# A minibinder against a CBS domain-containing protein

The starting design was a 63-residue minibinder that laid its three strands and the beginning of a helix against a CBS domain-containing protein from Eubacteriales. All structures and binding effects described here were computed, not measured.

Target sequence: MRVKVIMMPLKNVQCISLNQTIGEAMELIDEHKLLSMPVVDGKKFIGVLSKQHTYESFFKDYDCTKEEFLNHPVSEMMKSKVDTVSKDTRIEDAAAQFISSKVRFIPVTDEKENLEGIITQQAIFKEYQKLFGTKHNSITILCNDYKGVLSRMTDVIAKAGGNIKNLVQVDTEIMGLQEIHIRIEAEDFKEVVAALERNKFDIRDIKYVK

Starting binder sequence: DRFAADALKLMLVNFEGDRATLIFQDRDEYLNLVTVSVKGMDPTREWPALMRRAKREVQRQNQ

Modelled complex:
Amino acid sequence: MRVKVIMMPLKNVQCISLNQTIGEAMELIDEHKLLSMPVVDGKKFIGVLSKQHTYESFFKDYDCTKEEFLNHPVSEMMKSKVDTVSKDTRIEDAAAQFISSKVRFIPVTDEKENLEGIITQQAIFKEYQKLFGTKHNSITILCNDYKGVLSRMTDVIAKAGGNIKNLVQVDTEIMGLQEIHIRIEAEDFKEVVAALERNKFDIRDIKYVK
Amino acid sequence: DRFAADALKLMLVNFEGDRATLIFQDRDEYLNLVTVSVKGMDPTREWPALMRRAKREVQRQNQ
Repeated sequence: MRVKVIMMPLKNVQCISLNQTIGEAMELIDEHKLLSMPVVDGKKFIGVLSKQHTYESFFKDYDCTKEEFLNHPVSEMMKSKVDTVSKDTRIEDAAAQFISSKVRFIPVTDEKENLEGIITQQAIFKEYQKLFGTKHNSITILCNDYKGVLSRMTDVIAKAGGNIKNLVQVDTEIMGLQEIHIRIEAEDFKEVVAALERNKFDIRDIKYVK
Repeated sequence: DRFAADALKLMLVNFEGDRATLIFQDRDEYLNLVTVSVKGMDPTREWPALMRRAKREVQRQNQ
């Protein structure tokens, strides 16, 4: 499969315009609850602006007020030497680049360097989940994030005779709620489900495999 | 402190034999991939220990 199948298409990507100030860019990043964003000139991909790098640079390298700094152009803070992929790049190659390059997203560009989309961490995460998780029955649990909840959940499964093959935890960012997706091998899978219900876990979905 | 793993938003763990492969966001929201031994460990009861092993392996890989 190719990058275009999993990428966030440009129409859904929040971008900083090259003609904006650092202050305007930081407001955009904060408004969308992000840590970094692509910088574009029209459709052309120019670079990446990171909130953390921007403020670290202000403290280390600028001798001015914060308000003076925020009026500077984004081009002073953006990283312009950024590795990209094409929409036709293989997903496995893009995933390897994602891990090795220590990035929060990978820009997807055409041969003219126009931005076509981005590869997000969530997209890569879902591809690894597919790689590991297709052979076993699964349970999706919605729970509050409190200390020890994962250990309690997985102990209930194990005591019921379930063998956990993989587990995925996703923060929903909704009032501390998490989704836990668990693939389980069990001689009596219905006993695993019953044990979780007896222990008051909120089962939102069950998927059976044959 | 959540699941005894600092700043964790996304985690996948896959168990195969005596090995666990983990893919997780660190506190800087970078994605990490490591494989660690779970020999002599019950990861269903020792999740903090598993996460500590994973974080140490990331540090070893980054040296």

The binder's first strand paired, backbone to backbone, with the target strand running from Lys165 to Asp171. Its sheet also covered a target helix bearing Gln121, Phe125, Tyr128 and Phe132. On the third strand, binder Tyr30 lay along the target loop from Lys102 to Arg104, while binder Leu31 sat among target Phe98, Ile99, Gln121 and Ile124. Binder Thr44 and Trp47 met another target helix around Thr154.

## The sheet face, the helix and the chain ends

In this binder, Ile23Phe was predicted to reduce binding, so the starting design remained the running best. Ile23, on the binder's second strand, had rested against target Tyr128. The phenylalanine reached target Ile124 and Phe125 as well, but binder Leu31 traded its contacts with target Ile99 and Ile124 for Phe125. The larger ring may have gained its surface by crowding a neighbour.

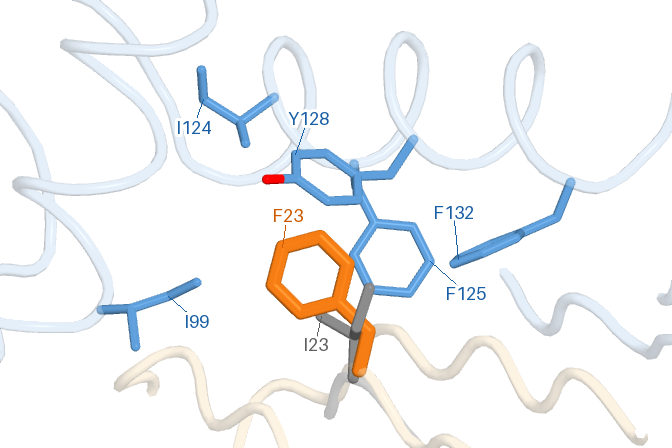
Ile23Phe, with the old side chain in gray, the new one in orange, and target Ile99, Ile124, Phe125, Tyr128 and Phe132 in blue. These views use one predicted model apiece and draw its polar contacts as dashes; the discussion ignores those that don't recur across predictions.

With Pro48Asp introduced, the predicted affinity for the target rose, and this became the running best. The proline, early in the binder's helix, had only grazed target Ser151, whereas the aspartate hydrogen-bonded to it. Binder Thr44 also gained packing against target Ile157 and a hydrogen bond to the backbone of target Ile164, although binder Phe3 lost its hold. A carboxylate suits both a serine hydroxyl and the first turn of a helix, and either could have helped.

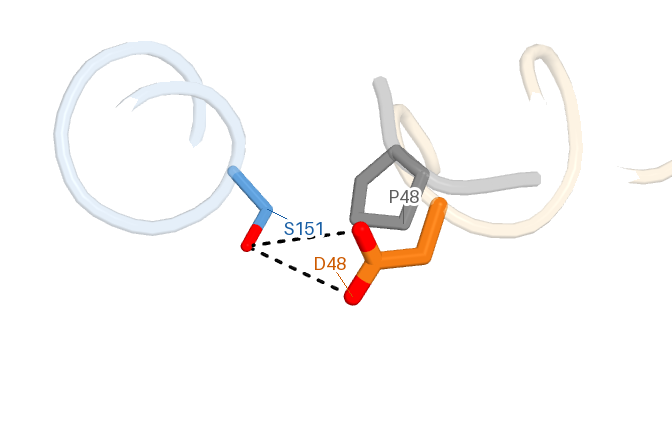
Pro48Asp beside target Ser151, with the old binder laid onto the new pose.

Following Arg56Ala, modelled binding was reduced, and the arginine stayed. Neither side chain at this position, farther along the binder's helix, made a lasting contact with the target, so the interface offered no explanation.

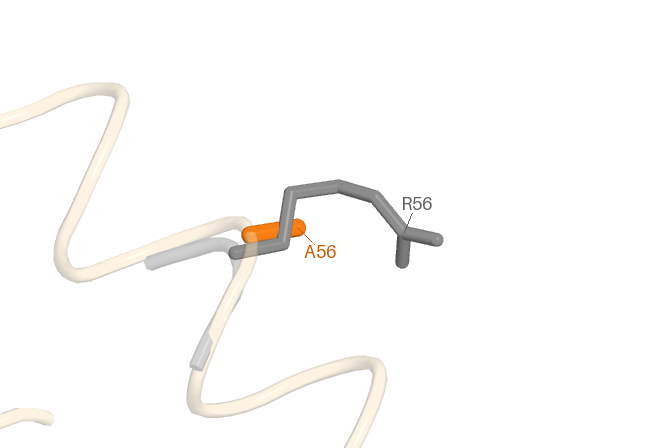
Arg56Ala, with no target residue near enough to draw.

In the calculations, Phe3Leu appeared to compromise binding and was dropped. In the running best, this residue of the binder's N-terminal loop had no stable partner on the target, and leucine found none either. Again the contacts did not account for the loss.

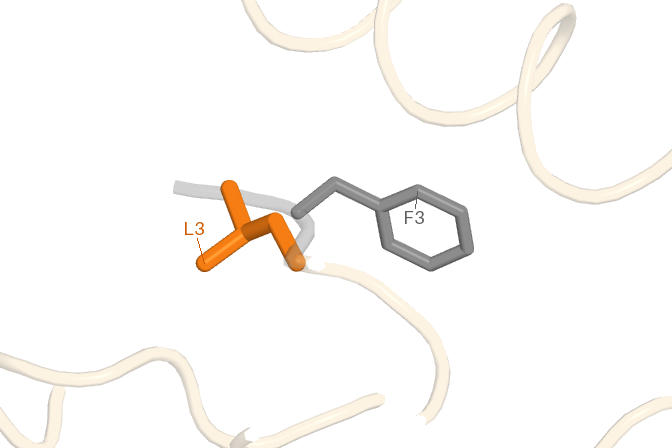
Phe3Leu, with no target residue within drawing range.

## The paired strand and the hydrophobic patch

Predicted binding after Leu31Met was about the same, and the running best kept its leucine. That leucine touched target Phe98, Ile99, Gln121 and Ile124, while the methionine lay against Gln121 and Phe125. A flexible hydrophobic chain of similar size could apparently settle elsewhere in the patch at little cost.

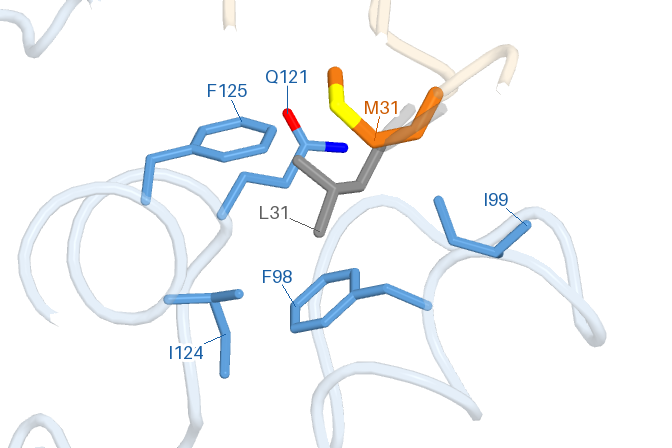
Leu31Met among target Phe98, Ile99, Gln121, Ile124 and Phe125.

In this binder, Leu8Glu + Leu31Phe was predicted to reduce binding sharply, and neither mutation was kept. Binder Leu8 had brushed target Gln169 and Asp171, but the glutamate held on to nothing. The phenylalanine contacted target Phe98, Ile99 and Phe125, the pose shifted, and binder Lys9 exchanged its backbone pairing with target Asp171 for a salt bridge. The ring may have been too bulky for the original seating, though this trial could not separate its effect from the glutamate's.

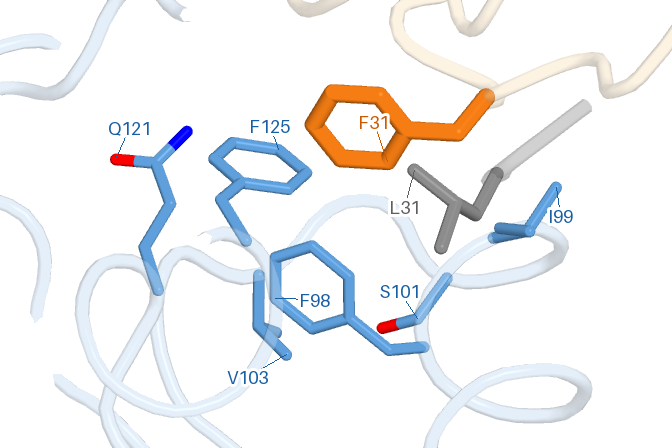
Leu31Phe near target Phe98, Ile99, Gln121 and Phe125, with the old binder laid onto the new pose.

With Leu10Thr + Arg45Glu introduced, computed affinity fell, and the running best stood. On the binder's first strand, threonine kept the leucine's contact with target Phe125 but lost Val170. In the loop before the binder's helix, glutamate only skimmed target Ala158, against which the arginine had packed, and binder Thr44 lost its links to target Ile157 and Ile164. Looser packing at either site could have been responsible.

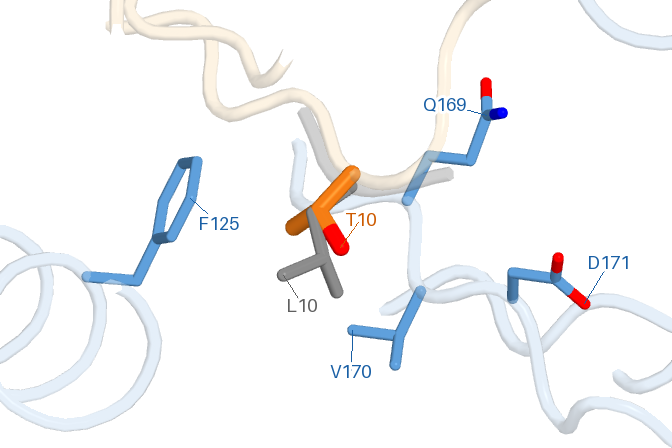
Leu10Thr with target Phe125, Gln169, Val170 and Asp171.

Following Ile23Ala + Glu29Asp, predicted binding was essentially unaltered, and the pair was not carried forward. The alanine touched target Phe125 in place of Tyr128. The aspartate, on the third strand, preserved the packing against target Leu35 and the backbone hydrogen bond to target Gln121, and added contact with target Arg104. Unless the mutations offset each other, binder position 23 tolerated shrinking better than it had tolerated a ring.

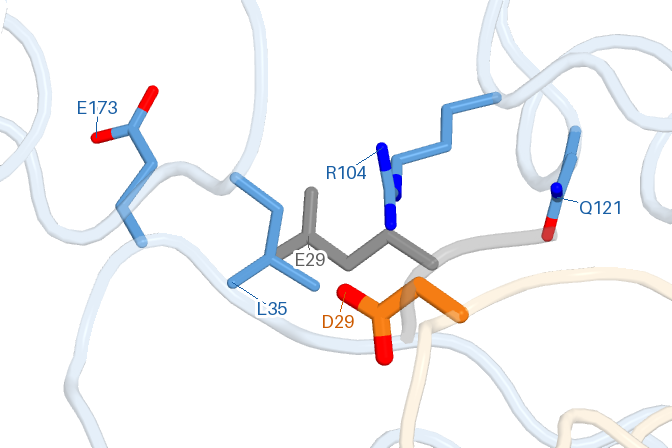
Glu29Asp with target Leu35, Arg104, Gln121 and Glu173.

## In and around the second and third strands

In the modelling, Leu22Tyr + Val38Thr appeared to boost binding, and both joined Asp48 in the running best. Neither position, one on the second strand and the other in a loop, engaged the target consistently before or after. Elsewhere, binder Val13, Glu29 and Trp47 gained packing against target Leu167, Arg104 and Ile164, respectively, while some first-strand contacts disappeared. The benefit was presumably indirect, perhaps through the binder's own fold, and could not be assigned to either mutation.

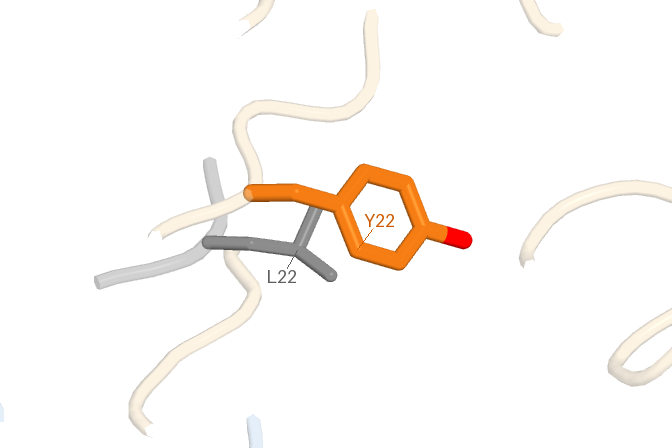
Leu22Tyr, with no target residue close enough to show.

Computed binding after Glu29Lys was about the same, so the glutamate remained. Lysine likewise lay against target Leu35 and Arg104 and made the backbone hydrogen bond to target Gln121. That a charge reversal beside an arginine mattered so little suggested that this position worked through its backbone and general packing.

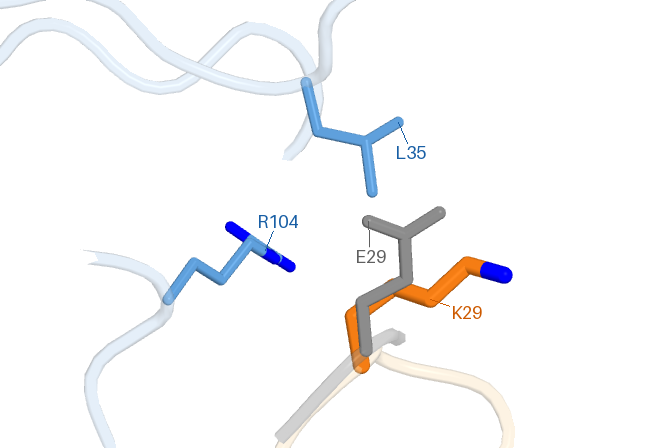
Glu29Lys beside target Leu35 and Arg104.

In this binder, Leu33Gln + Glu46Asp was predicted to boost binding, and the pair entered the running best. Glutamine on the third strand rested against target Ile99 as leucine had, and binder loop position 46 made no persistent target contact with either acid. The gains were at binder Thr44, against target Ile157, and binder Trp47, against target Leu150. The aspartate might have adjusted the loop between those two binder residues, but neither mutation was tried alone.

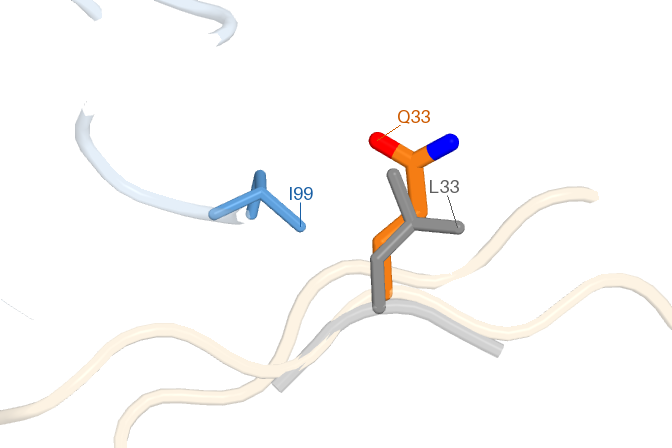
Leu33Gln next to target Ile99.

With Gln25His introduced, predicted affinity fell steeply, and the glutamine was retained. Both residues hydrogen-bonded from the second strand to target Gln121, so the local contact did not explain the drop. The first strand did rearrange: binder Lys9 regained backbone pairing with target Asp171 but lost its hydrogen bond to target Gln178, and binder Leu10 moved from target Leu150 and Gln169 to Phe125 and Val170. Possibly the rigid imidazole could keep its bond only with the sheet seated differently.

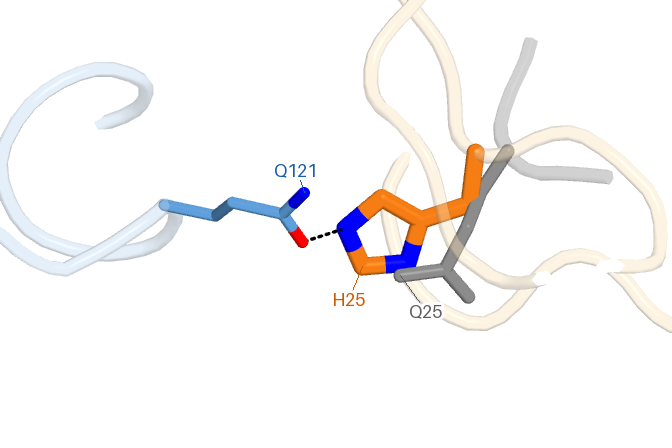
Gln25His next to target Gln121.

## The target's Lys102 loop and the adjoining patch

Following Glu29Lys + Tyr30Leu, modelled binding was reduced, leaving the running best unchanged. Lysine again reproduced the glutamate's contacts. Leucine kept the tyrosine's contacts with target Lys102 and Val103 but no longer reached Arg104. Since Glu29Lys alone had been neutral on the preceding running best, Tyr30Leu was the likelier cause. A broad aromatic ring offers an arginine a surface that leucine cannot.

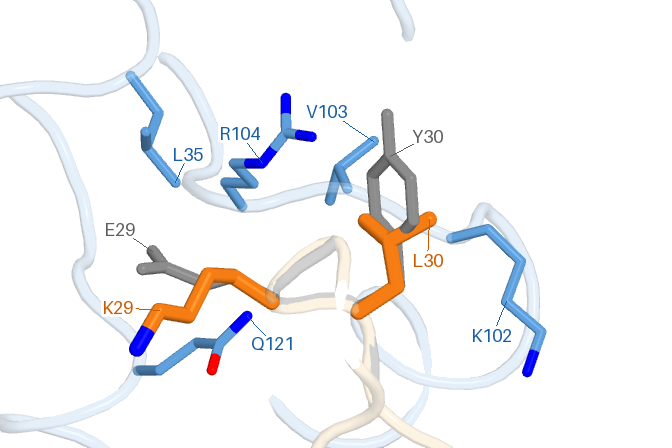
Glu29Lys + Tyr30Leu with target Leu35, Lys102, Val103, Arg104 and Gln121.

By prediction, Leu10Ile + Leu31Phe appeared to compromise binding severely, and the pair was discarded. Isoleucine kept the backbone hydrogen bond to target Gln169 but lost contact with target Leu150, as did binder Trp47. Binder Leu31 by now lay against target Phe98, Gln121 and Phe125, with a backbone hydrogen bond to target Lys102; phenylalanine added target Ile99 but gave up that bond. Both pairs containing Leu31Phe had thus fared very badly, which cast suspicion on the ring without isolating it.

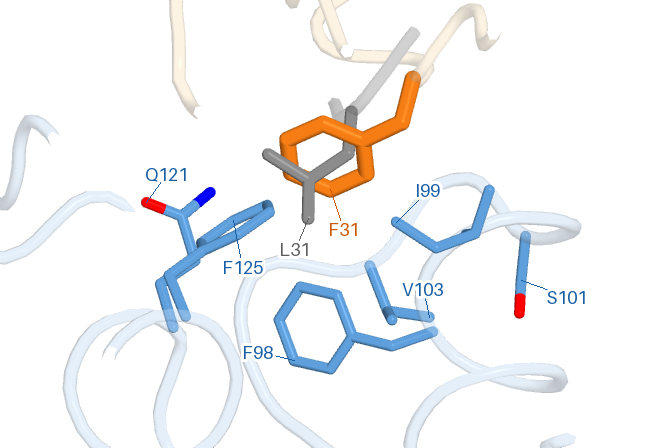
Leu31Phe among target Phe98, Ile99, Ser101, Val103, Gln121 and Phe125.

Predicted binding after Tyr30Leu + Leu31Ala was weaker, and neither mutation was adopted. Binder position 30 again lost target Arg104. The alanine kept the backbone bond to target Lys102 and the contact with target Phe125, but fell short of Phe98 and Gln121. Both mutations removed packing surface, a plausible cause, although the alanine's own share was uncertain.

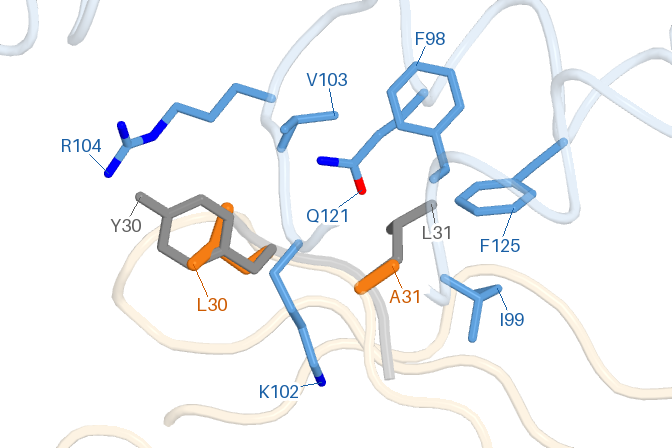
Tyr30Leu + Leu31Ala with target Phe98, Ile99, Lys102, Val103, Arg104, Gln121 and Phe125.

In this binder, Ile23Glu + Leu31Ile was predicted to reduce binding greatly, and the running best stood. Binder Ile23 and Leu31 had both leaned on target Phe125, but the variant could not be placed reliably on the target, so its contacts were unknown. Burying a carboxylate against an aromatic surface would be costly, and a beta-branched residue might have fitted poorly in the leucine's place. Both ideas remained conjecture.

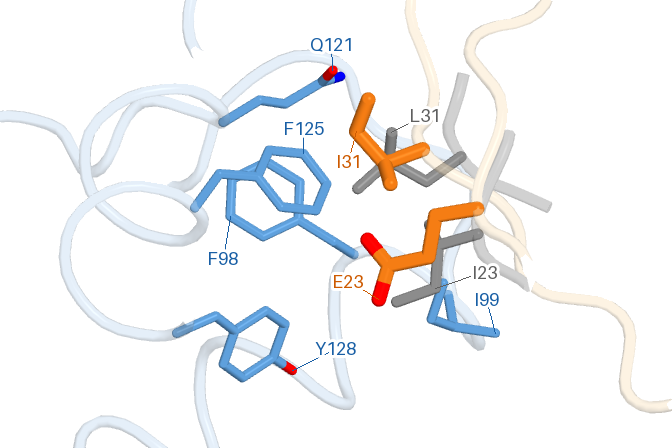
Ile23Glu + Leu31Ile laid onto the earlier design's pose, with target Phe98, Ile99, Gln121, Phe125 and Tyr128.

## The interface as a whole

The best design overall carried Leu22Tyr + Leu33Gln + Val38Thr + Glu46Asp + Pro48Asp. It was predicted to bind far better than the starting design, and its interface was modelled with confidence.

Final binder sequence: DRFAADALKLMLVNFEGDRATYIFQDRDEYLNQVTVSTKGMDPTRDWDALMRRAKREVQRQNQ

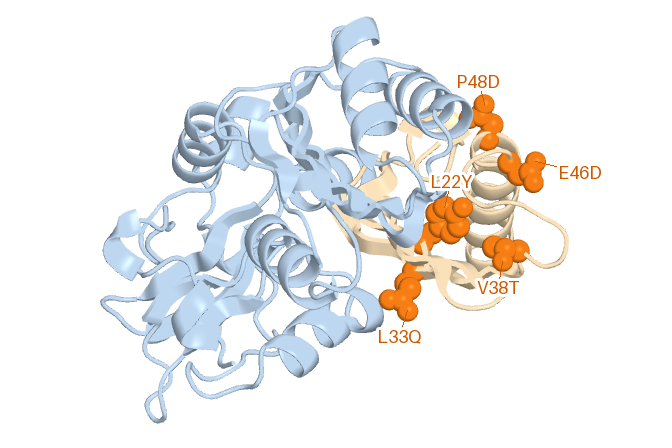
The whole final complex, with the target in pale blue, the binder in pale orange and the side chains that differ from the start as orange spheres.

The predictions favored a binder that paired with the target's strand, here through the backbones of binder Met11, Val13 and Phe15, and covered target Phe125 with aliphatic residues such as binder Leu12, Ile23 and Leu31. Binder position 31 did best with a medium-sized hydrophobic chain, leucine or methionine. They also favored tyrosine at binder position 30 against the target loop, and glutamine at 25 facing target Gln121. At the target helix around Thr154, binder Thr44 and Trp47 supplied the packing, and aspartate at 48 gave target Ser151 a hydrogen-bond partner. Binder position 29 accepted either charge.

The predictions argued against phenylalanine at binder position 23 and histidine at 25. On the weaker evidence of paired mutations, they also disfavored a charge at 23, phenylalanine, isoleucine or alanine at 31, and beta-branched residues at 10. Finally, they favored care with residues that had no lasting target contact: replacing binder Phe3 or Arg56 weakened predicted binding, while Tyr22 and Thr38 together strengthened it.